User: The target is an Hpt domain-containing protein from Tateyamaria, possibly just one domain of it, and the binder is an antibody Fv.

Target: MAIDHDALKKLLDIVGGDPEDLAEFIEDFIEIAPNLVAEMRDGSSAADWEKVRIAAHTLKSNAKDLGAPDLSELSKALEDQCKTGNTAESVVLIDQIAAQTTAATAGLSEIDPATL

Starting Fv: VH: DVQLQESGPSLVKPSQTLSLTCSVTGDSVASGAWSWIRKFPGNRLEYMGYVDSEGDTYYNPSLKSRISITRDTSKNQYYLDLNSVTTEDTATYYCANGDLEYWGQGTLVTVSA VL: DIVLTQSPATLSVTPGNSVSLSCRASQSVYRYLHWYQQKSHESPRLLIKFGKFLESGIPSRFSGSGSGTDFTLSINSVETEDFGMYFCQQSFQLPYTFGGGTKLEIK

In silico complex, binder last:
């Protein structure tokens, strides 16, 4: 549930310590994450599991870097299902990812990068 | 101080398998992802794929039926096999870490009859 | 695949002058665009990550700007050691892709 502030502090350091630069990554994530969930749903509906895998991979990485470890772990699980072809429960997992995406983007919207 | 070094033959005949080794120091092949990239004559770069910390792979769809990336964590090495090569596979091959921050020096592989 | 188009293909410059190199993506890569330098007989060297952040050890005369689909690498007061190839690379979506390169050469 909670945003991992240590991951955000690490990202802040990587981008040169400027809170405005970190805010730009947060804003990007808030746009990226729902779009990736939409790609997962589209791919699942079309049985295009490579599309789902690519979207899950991207979300896993972005969520980890932006301090949403629960979302990252769910995304990793979906990526693994796509790799192994064990996709019977993928719709349920995508619904869980969508819910965690809403929670993560809401949590990140409350972060003031200047206070990290 | 991550260092990567490619090794393998510089000449391969058409229809054979191109096999390369990347030796890694300063980091563990068991952690993170490890990539192969190639550069064709004329300066076109192509991302080939990776092997990750779980041993899972991604292959560029342009190569997926011919490429295999494997690793040996006890030797701290990972490998590229490219099957059924043609002269169009002539390129300089690079290994690199997953974020493409650290690259090997590259090895030119010529495919010639 | 996301296509990255670099322009110009060749840029001739007298040392001391400044230059800008362009990279355009076929779709948004957000900030996930990186710049590399490759000199003759060397491997690529990461210069700029995420469009604008200078990699450790890279001289401050290098800078990057842009996001989404349009990115620029700038070199203020080019030095003789800067001549070589420059590539952009996107890491937003697999497969990762590279631009065709800009050759920076002495005028």
């Amino acid at each position: 549930m909670a945003i991992d502030h240590d991951a955000l502090k690490k990202l802040l350091d990587i981008v040169g310590g400027d809170p405005e630069d970190l805010a730009e990554f947060i804003e990007d994530f808030i746009e990226i994450a729902p779009n990736l969930v939409a790609e997962m749903r589209d791919g699942s509906s079309a049985a295009d599991w490579e599309k789902v895998r690519i979207a899950a991979h991207t979300l896993k990485s972005n969520a980890k870097d932006l301090g949403a470890p629960d979302l990252s772990e769910l995304s990793k699980a979906l990526e693994d299902q796509c790799k192994t072809g064990n996709t019977a429960e993928s719709v349920v997992l995508i619904d869980q990812i969508a819910a965690q995406t809403t929670a993560a983007t809401a949590g990140l919207s409350e972060i003031d990068p200047a206070t990290l | 101080d991550v260092q990567l070094q490619e090794s393998g033959p510089s000449l391969v005949k058409p229809s054979q398998t191109l096999s390369l080794t990347c030796s890694v120091t300063g980091d563990s092949v068991a952690s993170g992802a490890w990539s192969w990239i190639r550069k064709f004559p004329g300066n076109r770069l192509e991302y080939m794929g990776y092997v990750d910390s779980e041993g899972d792979t991604y292959y560029n769809p342009s190569l997926k039926s011919r490429i295999s990336i494997t690793r040996d964590t006890s030797k701290n090495q990972y490998y590229l096999d490219l099957n059924s090569v043609t002269t169009e596979d002539t390129a300089t091959y690079y290994c690199a870490n997953g974020d493409l921050e650290y690259w090997g020096q590259g090895t030119l592989v010529t495919v010639s009859a | 695949d996301i296509v990255l188009t670099q322009s110009p293909a060749t840029l001739s410059v007298t040392p001391g002058n400044s230059v800008s190199l362009s990279c355009r993506a076929s779709q948004s890569v957000y900030r996930y665009l990186h710049w590399y330098q490759q000199k003759s007989h060397e491997s690529p060297r990461l210069l700029i990550k995420f469009g604008k952040f200078l990699e450790s050890g890279i001289p401050s005369r290098f800078s990057g700007s842009g996001s989404g689909t349009d990115f620029t690498l700038s070199i203020n007061s080019v030095e003789t050691e800067d001549f070589g190839m420059y590539f952009c690379q996107q890491s937003f979506q697999l497969p990762y892709t590279f631009g065709g390169g800009t050759k920076l050469e002495i005028k």

What does the site look like?

Model: It is helical. The target's hydrophobic I14, V15, F25 and I32 lie among acidic D21, E24, D28 and E31, facing the antibody's light chain (LC). The heavy chain (HC) meets a mixed-charge area around R53, K76, D80 and K83, and both chains reach H57.

HC and LC mark antibody residues, numbered sequentially along each chain; unprefixed residues are the target's. All structures and binding effects here are computed predictions, not measurements. Each candidate is built on the best design so far, the incumbent, and compared with it.

User: HC D56, in CDR-H2, forms a salt bridge with K83 but sits near the like-charged D80. Is the predicted effect of HC D56A positive, negative or null?

Model: Negative. Alanine only grazes K83. Losing the salt bridge apparently costs more than escaping D80 saves.

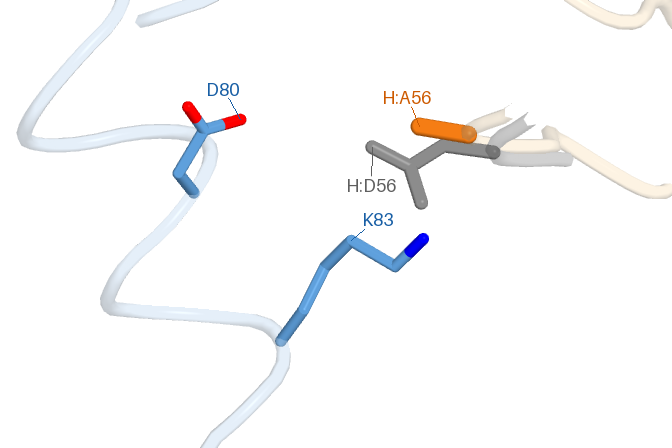
HC D56A beside D80 and K83, with the old side chain gray, the new one orange and target residues blue. Throughout, dashed lines are the polar contacts of just the one model drawn; only those that persist from model to model count as bonds in the text.

User: LC R31, in CDR-L1, makes salt bridges with E24 and D28. Is LC R31Y predicted to bind more strongly or more weakly than the incumbent?

Model: More weakly. Tyrosine rests against F25 and D28, but a neutral ring probably cannot replace a positive charge amid these acids.

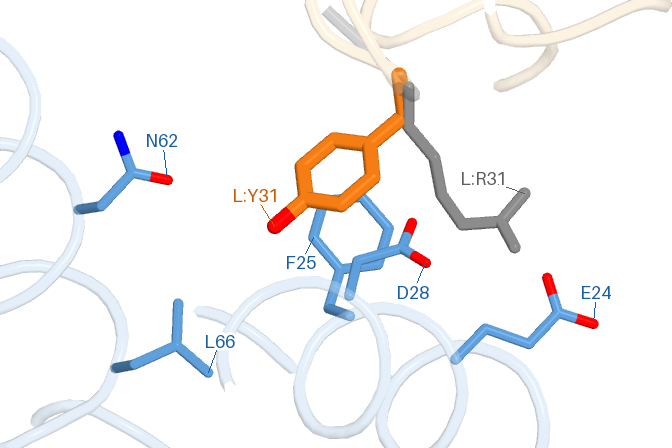
LC R31Y with E24, F25 and D28.

User: LC Y30 lies across D28, E31 and I32, next to LC R31 and its salt bridges. Describe the change in predicted affinity from LC Y30S with LC R31K.

Model: It falls. Lysine keeps the bridges to E24 and D28, while serine hydrogen-bonds to D28 but leaves E31 and I32. The missing ring is a plausible cause, though this candidate cannot separate the changes.

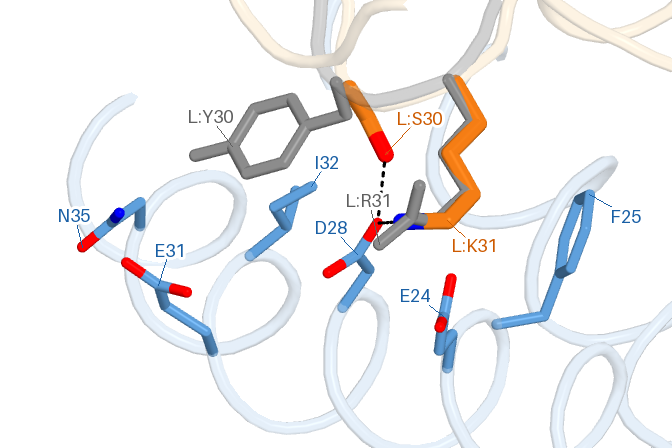
LC Y30S and LC R31K with E24, D28, E31 and I32.

User: Back to HC D56, the partner of K83. What effect is predicted for HC D56Y?

Model: A negative one. Tyrosine leans on K83 without pairing with its charge. Small and large neutral replacements both lose, suggesting that the carboxylate is what matters.

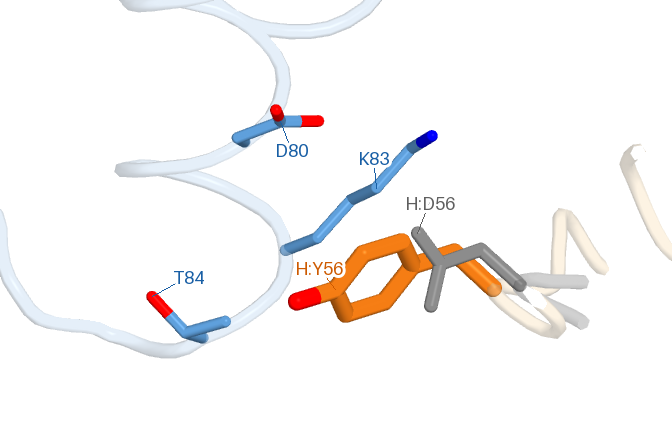
HC D56Y with D80, K83 and T84.

User: LC F53, in CDR-L2, contacts V15, D21 and F25. Does LC F53Y make a stronger or weaker binder in the model?

Model: A stronger one, and it becomes the incumbent. The ring keeps its contacts and adds a hydrogen bond to D21, the likely gain. Nearby, LC F50 picks up I14, while LC K52 loses its bridge to E24 and LC R31 its packing against D28.

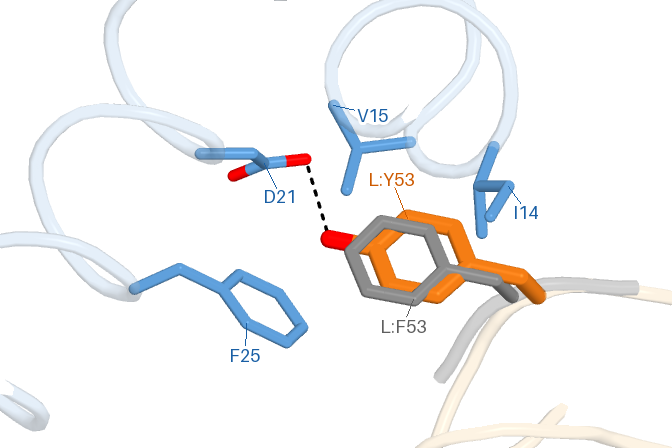
LC F53Y with I14, V15, D21 and F25.

User: In this incumbent, HC T57 hydrogen-bonds to K83 through its backbone. What does HC T57E do to predicted affinity?

Model: It holds about steady, so the incumbent stays. Glutamate keeps the backbone bond and finds no salt bridge, which suggests the side chain contributes little.

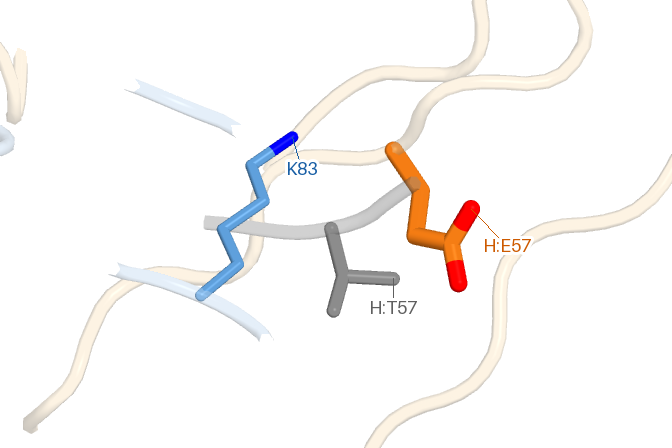
HC T57E beside K83.

User: LC Y30 now hydrogen-bonds to E31 as well as covering D28, E31 and I32. LC Y96, in CDR-L3, just brushes H57. Is LC Y30R with LC Y96T predicted to help, hurt or do nothing?

Model: To hurt badly. The model cannot place the antibody reliably, so there are no new contacts to interpret, and neither change can be singled out.

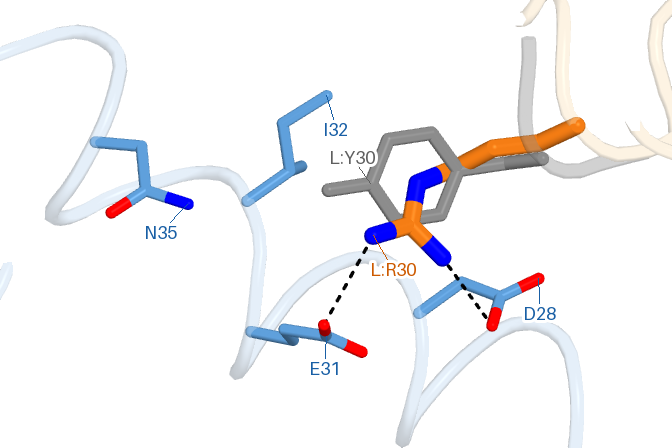
LC Y30R with D28, E31, I32 and N35.

User: Take that same tyrosine over D28, E31 and I32 by itself. Is LC Y30V a stronger or weaker predicted binder?

Model: Weaker. Valine still touches D28 and I32 but loses E31 entirely, probably because it is too short to span this stretch of helix.

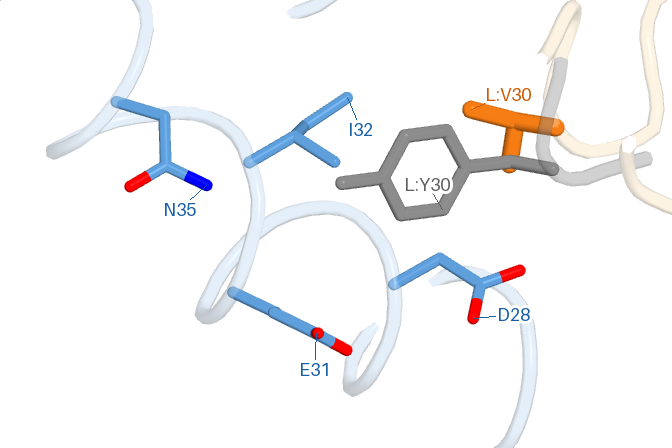
LC Y30V with D28, E31, I32 and N35.

User: LC Y53 touches V15, D21 and F25 and hydrogen-bonds to D21. How does predicted affinity respond to LC Y53W?

Model: It falls. Tryptophan retains V15 and D21 but gives up F25 and the hydrogen bond, and LC Y30 loses its bond to E31. The larger ring system may fit poorly here.

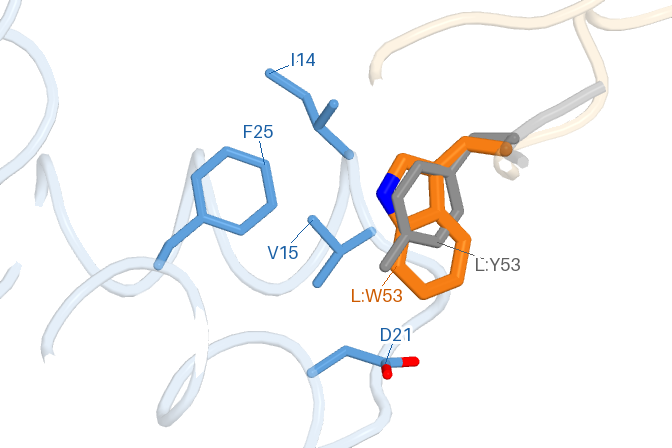
LC Y53W with I14, V15, D21 and F25.

User: What about tryptophan in place of LC Y30, on D28, E31 and I32? Is the predicted effect of LC Y30W positive, negative or null?

Model: Essentially null, and the incumbent stays. Tryptophan covers the same residues without the bond to E31, so broad coverage seems more important than the hydroxyl.

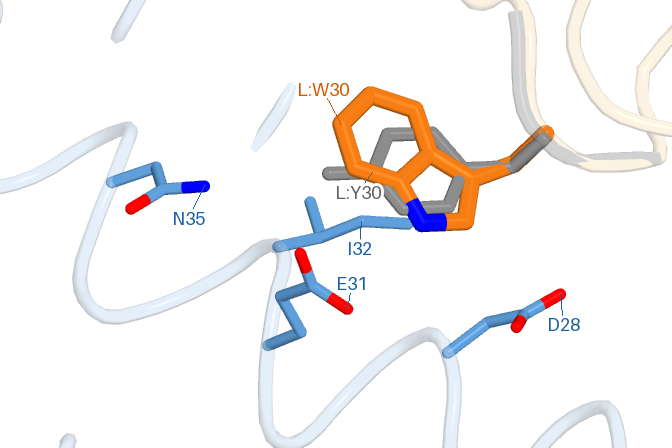
LC Y30W with D28, E31, I32 and N35.

User: The next candidate pairs LC Y30P with LC Y53L, replacing the tyrosines bonded to E31 and D21, respectively. Stronger or weaker in the model?

Model: Much weaker. Proline touches only D28 and I32, and leucine only V15. LC Y32 gains contact with F25, but that seemingly cannot offset losing both rings. How the cost divides is unknown.

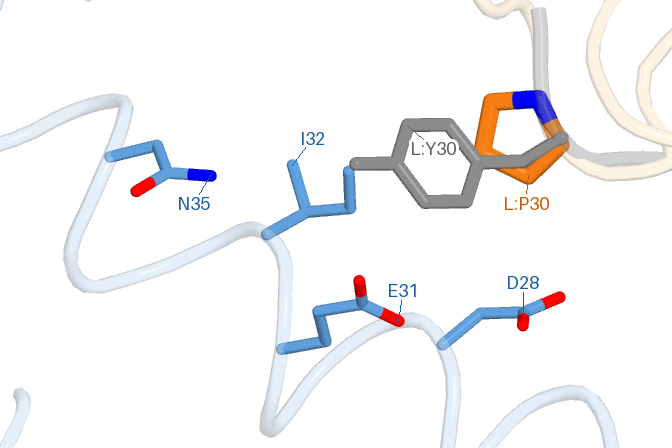
LC Y30P with D28, E31, I32 and N35.

User: Again at LC Y53, against V15, D21 and F25: describe the change in predicted affinity from LC Y53H.

Model: It holds roughly steady, leaving the incumbent in place. Histidine touches V15 and D21 and hydrogen-bonds to the V15 backbone, while LC Y32 reaches F25. These contacts may compensate for those the tyrosine made.

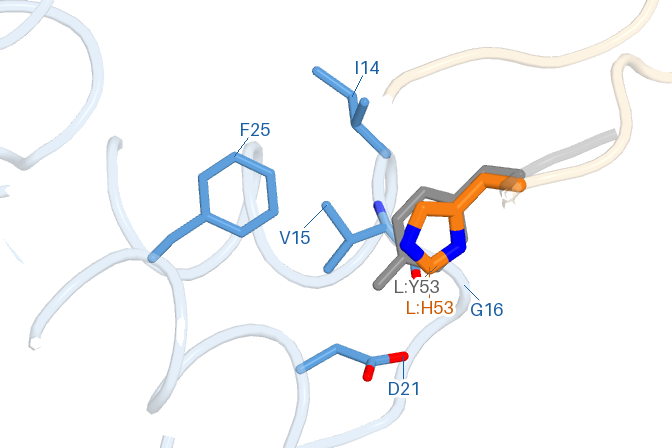
LC Y53H with V15, G16, D21 and F25.

User: LC F92, in CDR-L3, sits against I32. What effect is predicted for LC F92G?

Model: A strongly negative one, with no trustworthy model of the complex. Glycine removes the hydrophobic side chain and may also loosen the loop; either could be responsible.

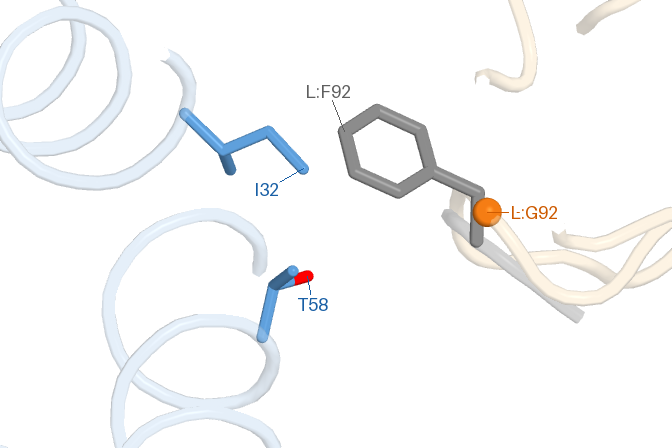
LC F92G with I32 and T58.

User: LC Y30H puts a different ring where tyrosine spans D28, E31 and I32. Is it predicted to be stronger or weaker than the incumbent?

Model: Far weaker. Histidine keeps only I32. Being aromatic is apparently not enough, and this smaller, more polar ring leaves D28 and E31 uncovered.

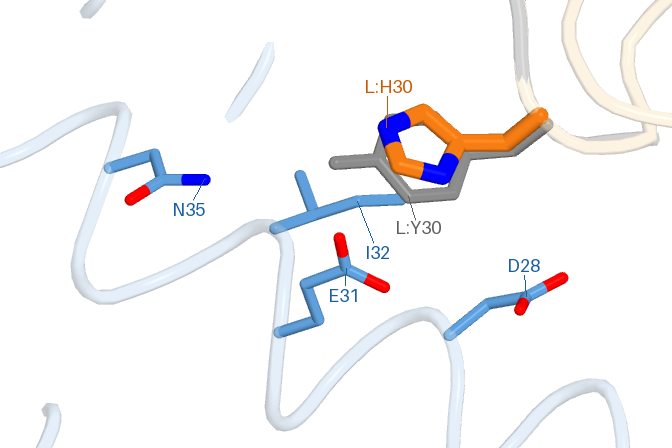
LC Y30H with D28, E31, I32 and N35.

User: And LC Y30M, replacing that same ring and its bond to E31? Where does predicted affinity go?

Model: Sharply down. Methionine reaches D28 and I32 but misses E31; a flexible chain is probably a poor substitute for a broad, flat face. The contacts do not explain why it fares worse than valine.

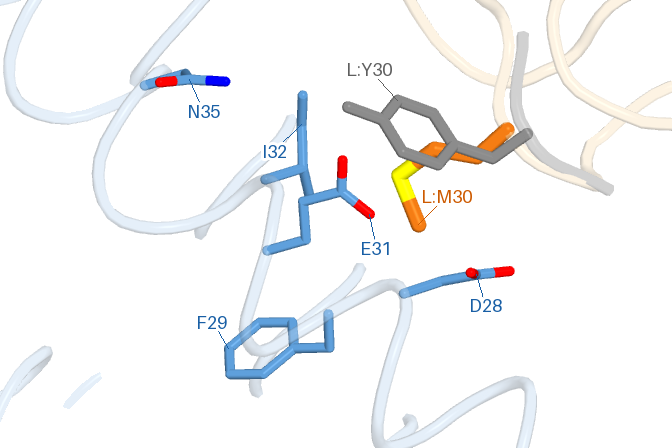
LC Y30M with D28, F29, E31 and I32.

User: HC Y58, in CDR-H2, makes only glancing contact with E50, R53 and I54. Is the predicted effect of HC Y58D positive, negative or null?

Model: Positive, so this is the new incumbent, with LC Y53 carried along. Aspartate forms a salt bridge with R53. Trading a loosely engaged ring for a charge pair appears to outweigh repulsion from nearby E79.

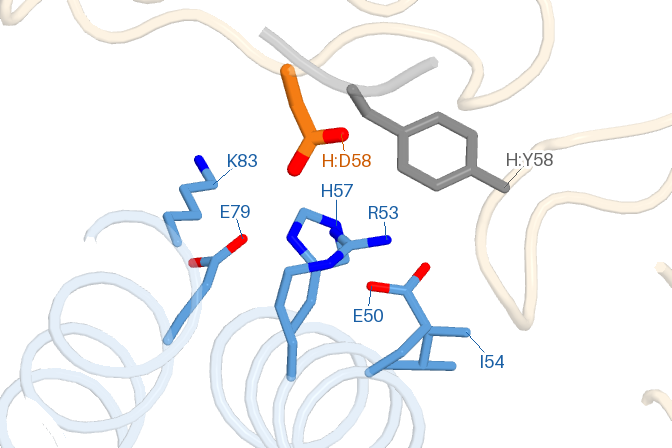
HC Y58D with E50, R53, I54 and E79.

User: LC Y53 still bonds to D21, and LC L94, in CDR-L3, touches H57. Does LC Y53F with LC L94I give a stronger or weaker predicted binder?

Model: A stronger one, and both changes enter the incumbent. The restored phenylalanine keeps V15, D21 and F25 without the hydrogen bond, and LC K52 regains its bridge to E24. Isoleucine contacts I54 as well as H57, so its branched shape may fit better. Neither change is tested alone in this background, so the credit cannot be assigned.

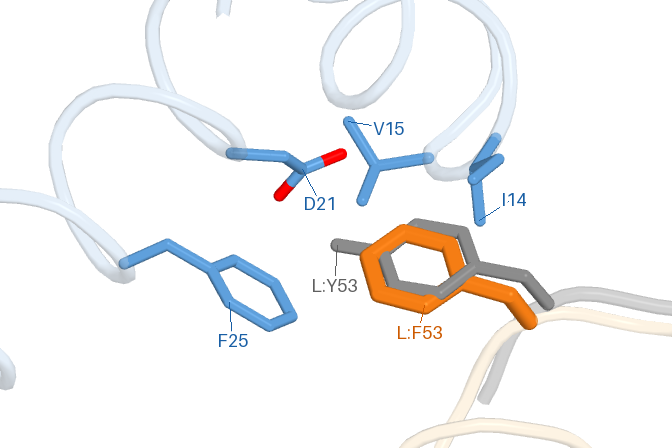
LC Y53F with I14, V15, D21 and F25.

User: In this incumbent, LC Y30 covers D28, E31 and I32 without a hydrogen bond. What happens to predicted affinity with LC Y30W now?

Model: It holds about steady, and the tyrosine stays. Tryptophan covers the same residues, although LC F92 loses a backbone hydrogen bond to T58. Again, either large ring seems to serve.

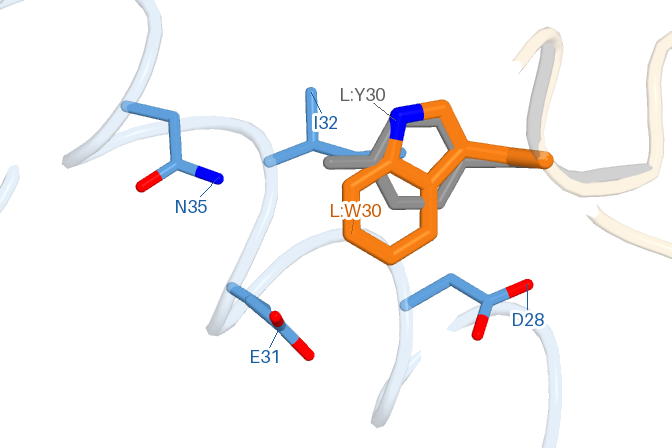
LC Y30W against D28, E31, I32 and N35.

User: Which design is best overall?

Model: The incumbent carrying HC Y58D and LC L94I, with LC F53 back as it began. It is predicted to bind far better than the start, and its interface is modelled with confidence.

Final Fv: VH: DVQLQESGPSLVKPSQTLSLTCSVTGDSVASGAWSWIRKFPGNRLEYMGYVDSEGDTDYNPSLKSRISITRDTSKNQYYLDLNSVTTEDTATYYCANGDLEYWGQGTLVTVSA VL: DIVLTQSPATLSVTPGNSVSLSCRASQSVYRYLHWYQQKSHESPRLLIKFGKFLESGIPSRFSGSGSGTDFTLSINSVETEDFGMYFCQQSFQIPYTFGGGTKLEIK

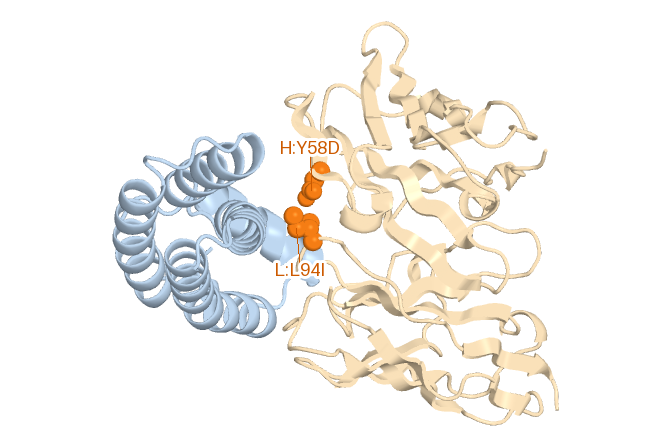
The final complex, with the target pale blue, the binder pale orange and side chains that differ from the start as orange spheres.

User: What does this target want from a binder?

Model: The predictions favor a large aromatic, tyrosine or tryptophan, at LC 30 across D28, E31 and I32, with LC F92 also against I32. At LC 53 they favor a single ring near V15 and D21. Tyrosine beats phenylalanine in one background and histidine matches tyrosine, yet the best design uses phenylalanine, alongside LC I94 against I54 and H57.

They also favor complementary charges: positive LC R31 and LC K52 facing the target's D21, E24 and D28 patch, and acidic HC E54, HC D56 and HC D58 facing its basic residues. In the final model, HC E54 and HC D56 pair with K76, and HC D58 with R53. HC Y50 on H57, LC F50 on I14 and F25, and the bond from LC Y32 to N62 also persist, though no candidate tests them.

The predictions argue against neutral replacements for HC D56 or LC R31, smaller or flexible side chains at LC 30, tryptophan at LC 53, and glycine at LC 92.